# Mutating a nanobody against Streptococcus ComD

Target, the histidine kinase ComD of the Streptococcus competence regulon: MDQLTNPILASFLSNRIVGTRSAHIDITINISPKFGEVPLSDLDLYQLLQTSDKAVLKHLRPDTKIHSSYLQMDHSQLFVVELPVLTDSVSKDKELNDLVKTLPNVDYRVGFHEGYLIQIIEVFEPGY

Starting nanobody (both chains numbered sequentially): EVQLVESGGGLVQAGGSLRLSCVASGITISDYGMAWYRQPPGNERDWVATILGDYTSYADSVKGRFTVSRDNAKNTLYLQMNSLEPEDTATYYCWDGYSDIWGQGTLVTVSS

Predicted structure:
Amino acid sequence: MDQLTNPILASFLSNRIVGTRSAHIDITINISPKFGEVPLSDLDLYQLLQTSDKAVLKHLRPDTKIHSSYLQMDHSQLFVVELPVLTDSVSKDKELNDLVKTLPNVDYRVGFHEGYLIQIIEVFEPGY
Amino acid sequence: EVQLVESGGGLVQAGGSLRLSCVASGITISDYGMAWYRQPPGNERDWVATILGDYTSYADSVKGRFTVSRDNAKNTLYLQMNSLEPEDTATYYCWDGYSDIWGQGTLVTVSS
């Protein structure tokens, strides 16, 4: 609870849970201990998370189970989405990639591992 | 029920090596991200390493010395610790990011 005092993150998570239940999509969200303040403006953070969700929509199938993790690293936070996919052909989403290029402290990667797409957005502290 | 059991800790001389294991039951570790944390005596639990599919990341204090890996057939997470220093003395925990469950921990003591 105290780890998620940012009202934009709290609102985003609430809207995400409501939307996924309406679409019959099972989603789990876990937040690591000591998850700190994200060094982005509220607008940039909202746009980033919303665009991140849009990037995974193209992979969704009925009864898909999505796992989302917010992880605290030494000098960054990770926003991770993991979901099962039918293809091992994974590439970066163009809209998300274009957004990330406008944010100097944000990195974006996508990978495939044992039937899962893994999308990672990493937000670095200034100077790292 | 999800359970995580750490093992492999012990007493080791500075410069030595240990491999920690975390055996998971109730989940398939290849489906979710997992991490190692450590708690030095009298201190808070600190992040050590994370593995997410093929992605790995390490705390600055252990980078280049520790390697996280997993064996999906054995449902086991590993931490290979090389070039150990007295500052690495801690109880080491594995963490399952899906269920937010911790193991009981395994103690590593590094003597000078």

All structures and binding changes here came from a computational model, not from measurements.

## Y98F+D100L

The predicted direction for binding with Y98F+D100L was downward. In the binder's CDR3, Y98 had rested against target T28 and H67, while D100 had grazed target N30. The mutations removed a hydroxyl and a charge, but the variant could not be placed reliably, so the cause stayed unclear.

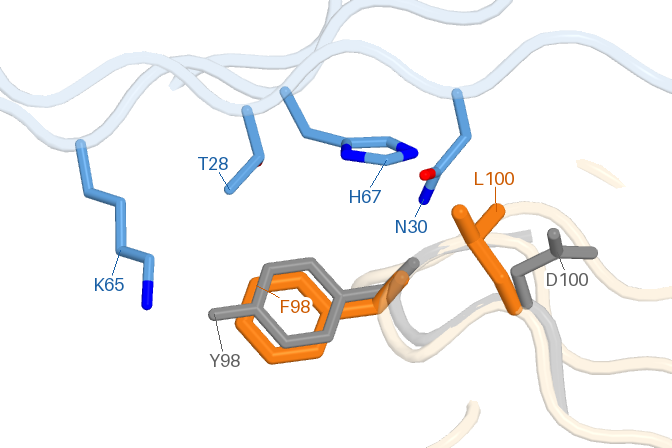
Y98F+D100L laid onto the earlier pose, with old side chains gray, new ones orange and target T28, N30, K65 and H67 blue. The close-ups each come from a single predicted structure, whose polar contacts are dashed; only those that persist from model to model count as bonds in the text.

## Y32F+G53S

In a word, the prediction for Y32F+G53S was worse. Binder Y32 in CDR1 had leaned on target H67, and G53 in CDR2 had just reached target H113 and I118. With no dependable structure, neither mutation could be singled out.

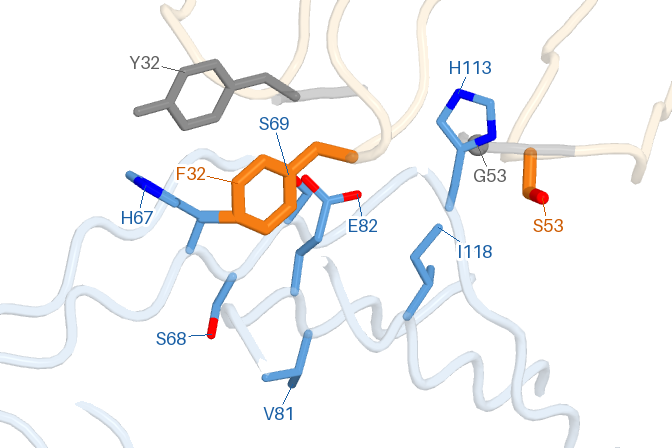
Y32F+G53S near target H67, E82, H113 and I118.

## Y32T+A59Y

Carrying Y32T+A59Y, the binder was expected to attach less firmly. Threonine removed the ring that had met target H67, while tyrosine added CDR2 bulk near target D74. Either might have hurt, but the modelled placement was too uncertain to tell.

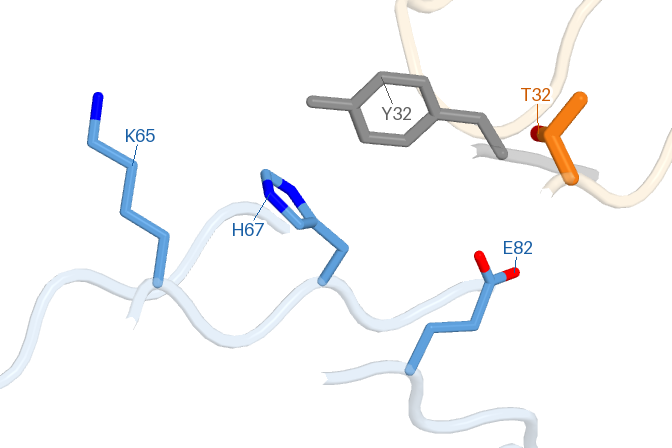
Y32T beside target K65, H67 and E82.

## S30G+G53A+Y98W+S99G

The S30G+G53A+Y98W+S99G variant was predicted to bind less avidly than the incumbent, still the starting design. Binder S30 and G53 had brushed target H113, and binder Y98 and S99 had sat by target N30. The added glycines may have loosened the loops, though no trustworthy complex emerged to support that.

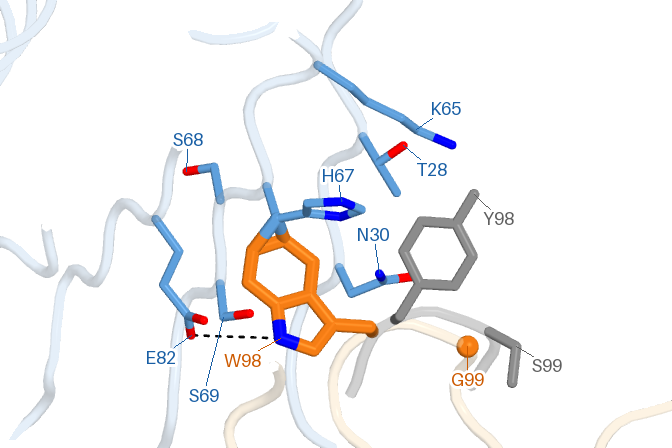
Y98W+S99G near target T28, N30, H67 and E82.

## S30V+D31A

With S30V+D31A, predicted binding went sharply upward. In CDR1, S30 had only skimmed target H113 and E114, whereas V30 packed against E114. Binder A31 kept the contact that aspartate had made with target Y116. Elsewhere, binder L52 gained packing with target I120, and binder E44 lost its packing with target K34.

Valine's branched, nonpolar side chain plausibly filled this edge better than serine, although neither mutation was tested alone. This variant became the incumbent.

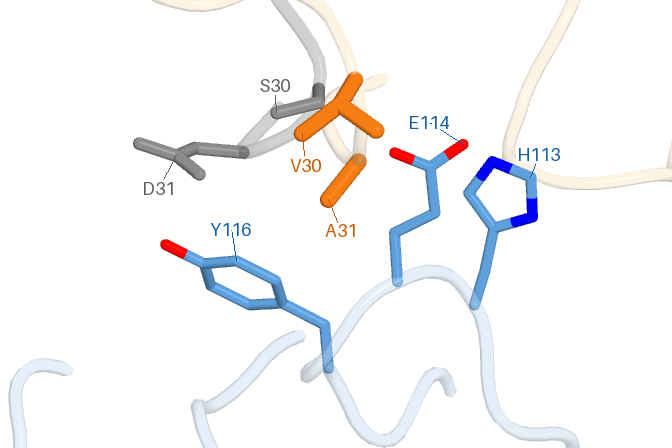
S30V+D31A beside target H113, E114 and Y116.

## L52G+Y98N

Summed up briefly, L52G+Y98N was computed to be far worse. Binder L52 in CDR2 had covered target V80, I118 and I120, a hydrophobic patch on the strands, and binder Y98 had lain against target H67. The new arrangement was unresolved, but stripping both large side chains probably sacrificed buried surface.

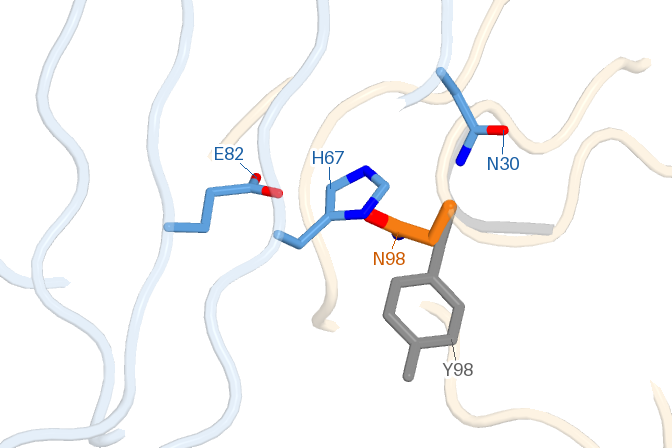
Y98N laid onto the earlier pose, near target N30, H67 and E82.

## G33S+S99D

With G33S+S99D, the binder was predicted to hold on more firmly. In CDR1, G33 had hardly reached target E82, but S33 made a backbone hydrogen bond to it. Binder D99 remained peripheral, close to target N30 and H67.

Binder G97 also gained a backbone hydrogen bond to target S69, and binder Y98 settled against E82, while some contacts disappeared, including binder Y32 with target H67. The pair may have seated both loops better around E82, and both mutations were carried forward.

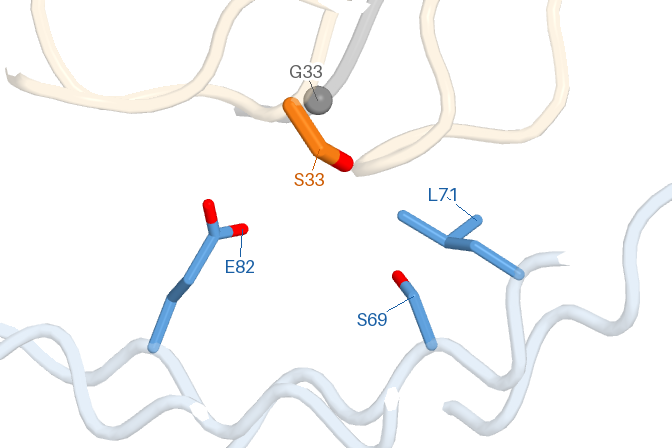
G33S beside target S69, L71 and E82.

## D99Q+D100E

The model had D99Q+D100E binding less avidly than the incumbent. The longer binder E100 kept the packing against target N30 and added a hydrogen bond to the backbone of target I31, while binder Q99 merely grazed N30. However, binder G97 lost its bond to target S69, and binder Y98 stopped packing against target E82. The new bond apparently did not pay for disturbing the loop.

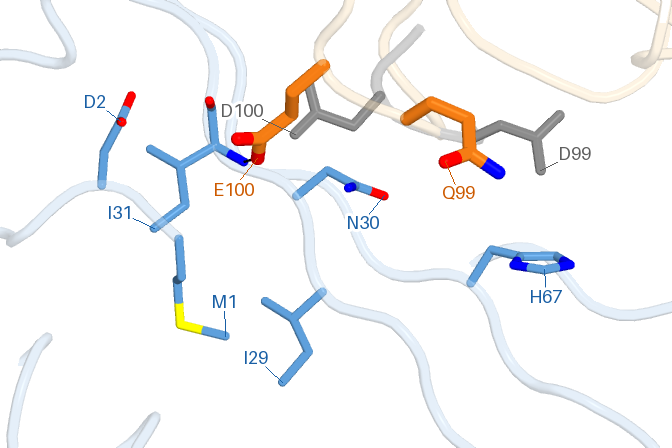
D99Q+D100E near target I29, N30, I31 and H67.

## A31E+T56I+S57Y+Y98W

For A31E+T56I+S57Y+Y98W, the computed direction of binding was upward. In CDR2, S57 had scarcely met target M73, whereas Y57 packed against target M73 and L78 and hydrogen-bonded to target R109. Tyrosine suits such a site, offering a ring to nonpolar neighbors and a hydroxyl to a polar one.

Binder W98 kept the packing with target H67, E82 and Y116, and traded hydrogen bonding to H67 for a bond to E82. Binder E31 still lay against target Y116, and binder I56 made no lasting contact. New hydrogen bonds also joined binder S33 to target E82 and binder D54 to target H113.

The aromatics looked the likeliest contributors, but neither was isolated, and Y98W had earlier been part of a losing set. All four mutations entered the incumbent.

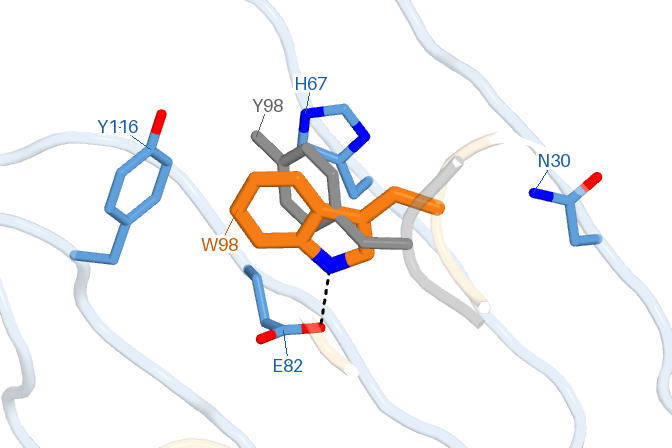
Y98W among target N30, H67, E82 and Y116.

## S33P+Y55N

The short verdict on S33P+Y55N was far worse predicted binding. Proline, with neither a hydroxyl nor a backbone NH, lost the bond from binder S33 to target E82. In CDR2, Y55 had packed against target R109 and I120 and bonded to the backbone of target V110, but the shorter N55 hardly reached that surface. Either loss could explain the drop.

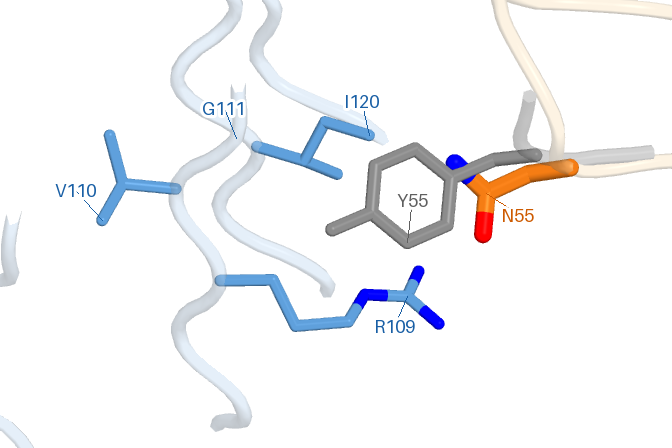
Y55N beside target R109, V110, G111 and I120.

## G53L+A59Y

Carrying G53L+A59Y, the binder was expected to attach much less firmly. Both positions actually gained packing, binder L53 with target H113 and I118, and binder Y59 with target D74. Yet binder V30 lost its hold on target H113 and E114, and binder S33 its bond to target E82. Extra bulk in CDR2 may have crowded CDR1 out of position.

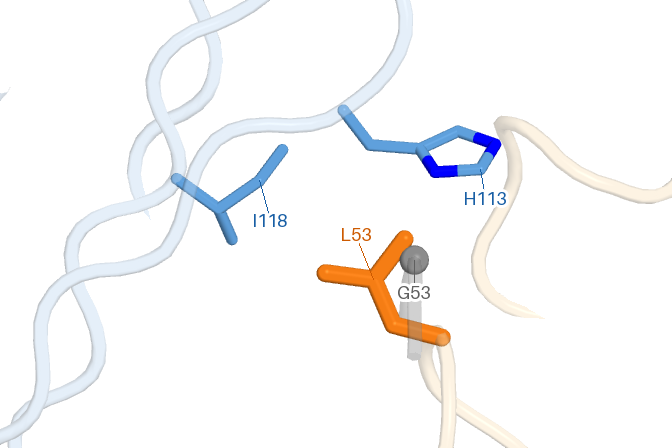
G53L next to target H113 and I118.

## Y57D+W98K

The Y57D+W98K variant was predicted to bind far less avidly than the incumbent. Binder D57 gave up tyrosine's contacts and put a negative charge near target E122, probably causing repulsion. Binder K98 retained target N30 and H67 but lost E82 and Y116, forming no salt bridge in exchange. The whole binder also shifted on the target.

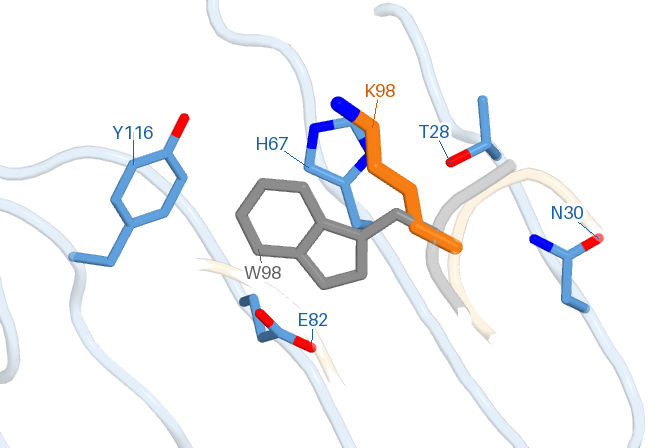
W98K among target N30, H67, E82 and Y116.

## Y57N+A59G

Modelled binding moved downward with Y57N+A59G. Binder N57 still packed against target M73 but lost L78 and R109, while binder G59, like alanine, only brushed target D74. Binder S33 and W98 also lost their hydrogen bonds to target E82. Asparagine seemed too short to span the site that tyrosine had filled.

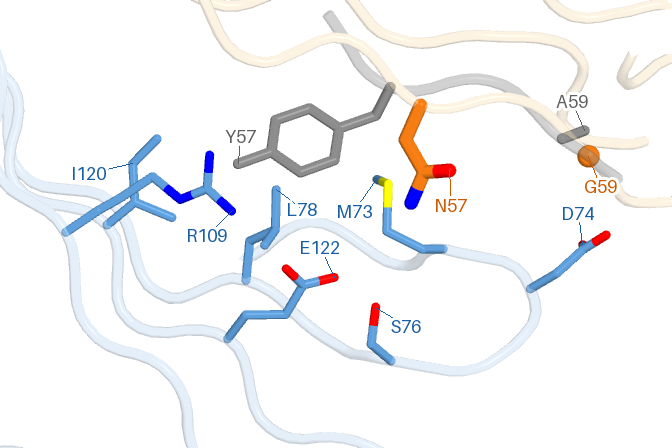
Y57N+A59G near target M73, D74, L78 and R109.

## L52D+G97N+W98Y+D100A

If I had to sum up the prediction for L52D+G97N+W98Y+D100A, it was far worse. Binder L52 had sat against target L71, V80 and I120, where burying a carboxylate should be costly. The other mutations altered the CDR3 stretch along target N30. No credible binding geometry resulted, so blaming the aspartate remained a guess.

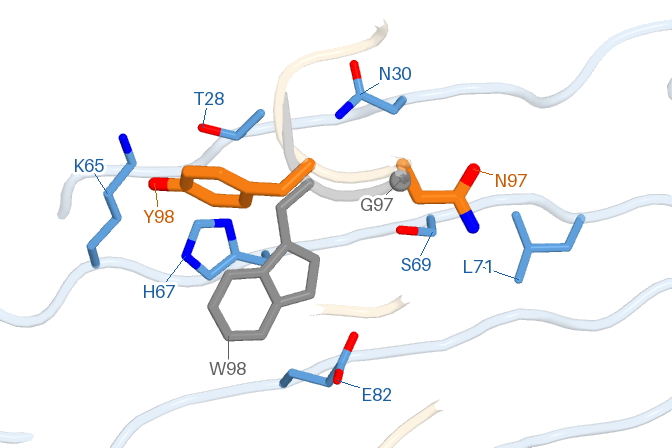
G97N+W98Y laid onto the earlier pose, near target N30, H67, S69 and E82.

## Y55V+Y57R

With Y55V+Y57R, the binder was modelled as gripping much less firmly. Binder V55 only skimmed target R109 and I120 and lost the bond to target V110. Binder R57 kept contact with target M73 and formed a salt bridge with target E122, but also approached the positive target R109. That bridge seemingly could not offset the like charge and the missing rings.

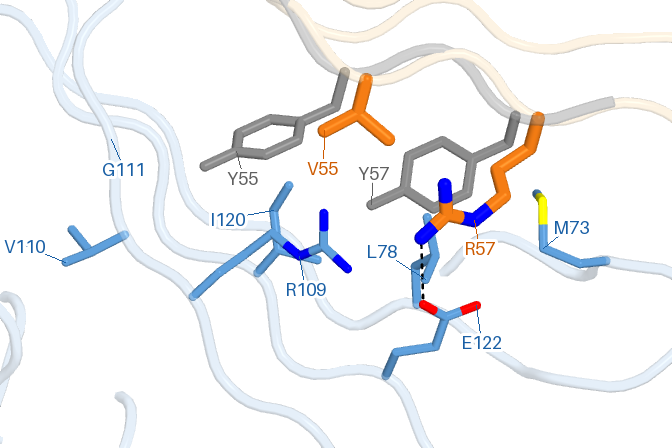
Y55V+Y57R among target M73, R109, V110, I120 and E122.

## G53H+D100K

The G53H+D100K variant was expected to bind less avidly than the incumbent. Binder H53 packed against target H113 and I118 and hydrogen-bonded to target E82, while binder K100 grazed target I29 instead of N30. Meanwhile, binder V30 lost target H113 and E114, and binder E31 lost target Y116. As with leucine, filling position 53 appeared to come at CDR1's expense.

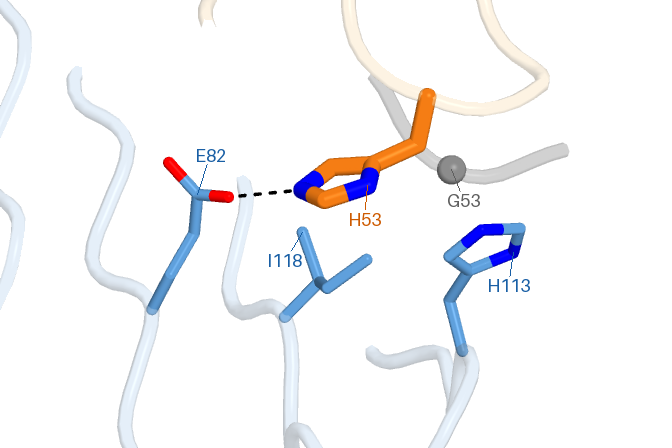
G53H beside target E82, H113 and I118.

## The best design and what the predictions favored

The best design came from the A31E+T56I+S57Y+Y98W variant. Relative to the start it carried S30V+D31E+G33S+T56I+S57Y+Y98W+S99D, and it was predicted to bind far better, with a confidently modelled interface.

Final sequence: EVQLVESGGGLVQAGGSLRLSCVASGITIVEYSMAWYRQPPGNERDWVATILGDYIYYADSVKGRFTVSRDNAKNTLYLQMNSLEPEDTATYYCWDGWDDIWGQGTLVTVSS

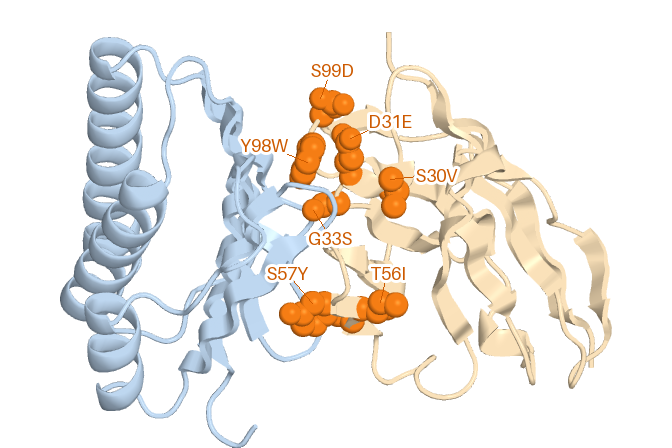
The final complex, with the target pale blue, the binder pale orange and side chains that differ from the start as orange spheres.

The predictions favored hydrophobic and aromatic coverage of the target's strands, with hydrogen bonds around it. In the binder's CDR2, that meant leucine at 52 over target L71, V80 and I120, and tyrosines at 55 and 57 reaching target R109 and its nonpolar neighbors. In CDR3, it meant a large aromatic hydrogen-bond donor at 98 against target H67, E82 and Y116, with backbone bonds from binder 97 and 98 to target N30.

CDR1 did best with valine at 30 beside target E114 and serine at 33 bonding to target E82, while position 31 accepted alanine or glutamate. The unmutated framework contributed too, with binder E44 and D46 pairing with target K34, and binder W47 covering target M73 and D74.

Because mutations always came in groups, the things to avoid were inferences: shrinking or charging binder 52, replacing the rings at 55, 57 or 98, putting proline at 33, and enlarging G53. Neither charge fared well at binder 57, which lay near both target R109 and E122. Added local contacts were no guarantee of better predicted binding, especially when they disturbed CDR1 or the bonds around target E82.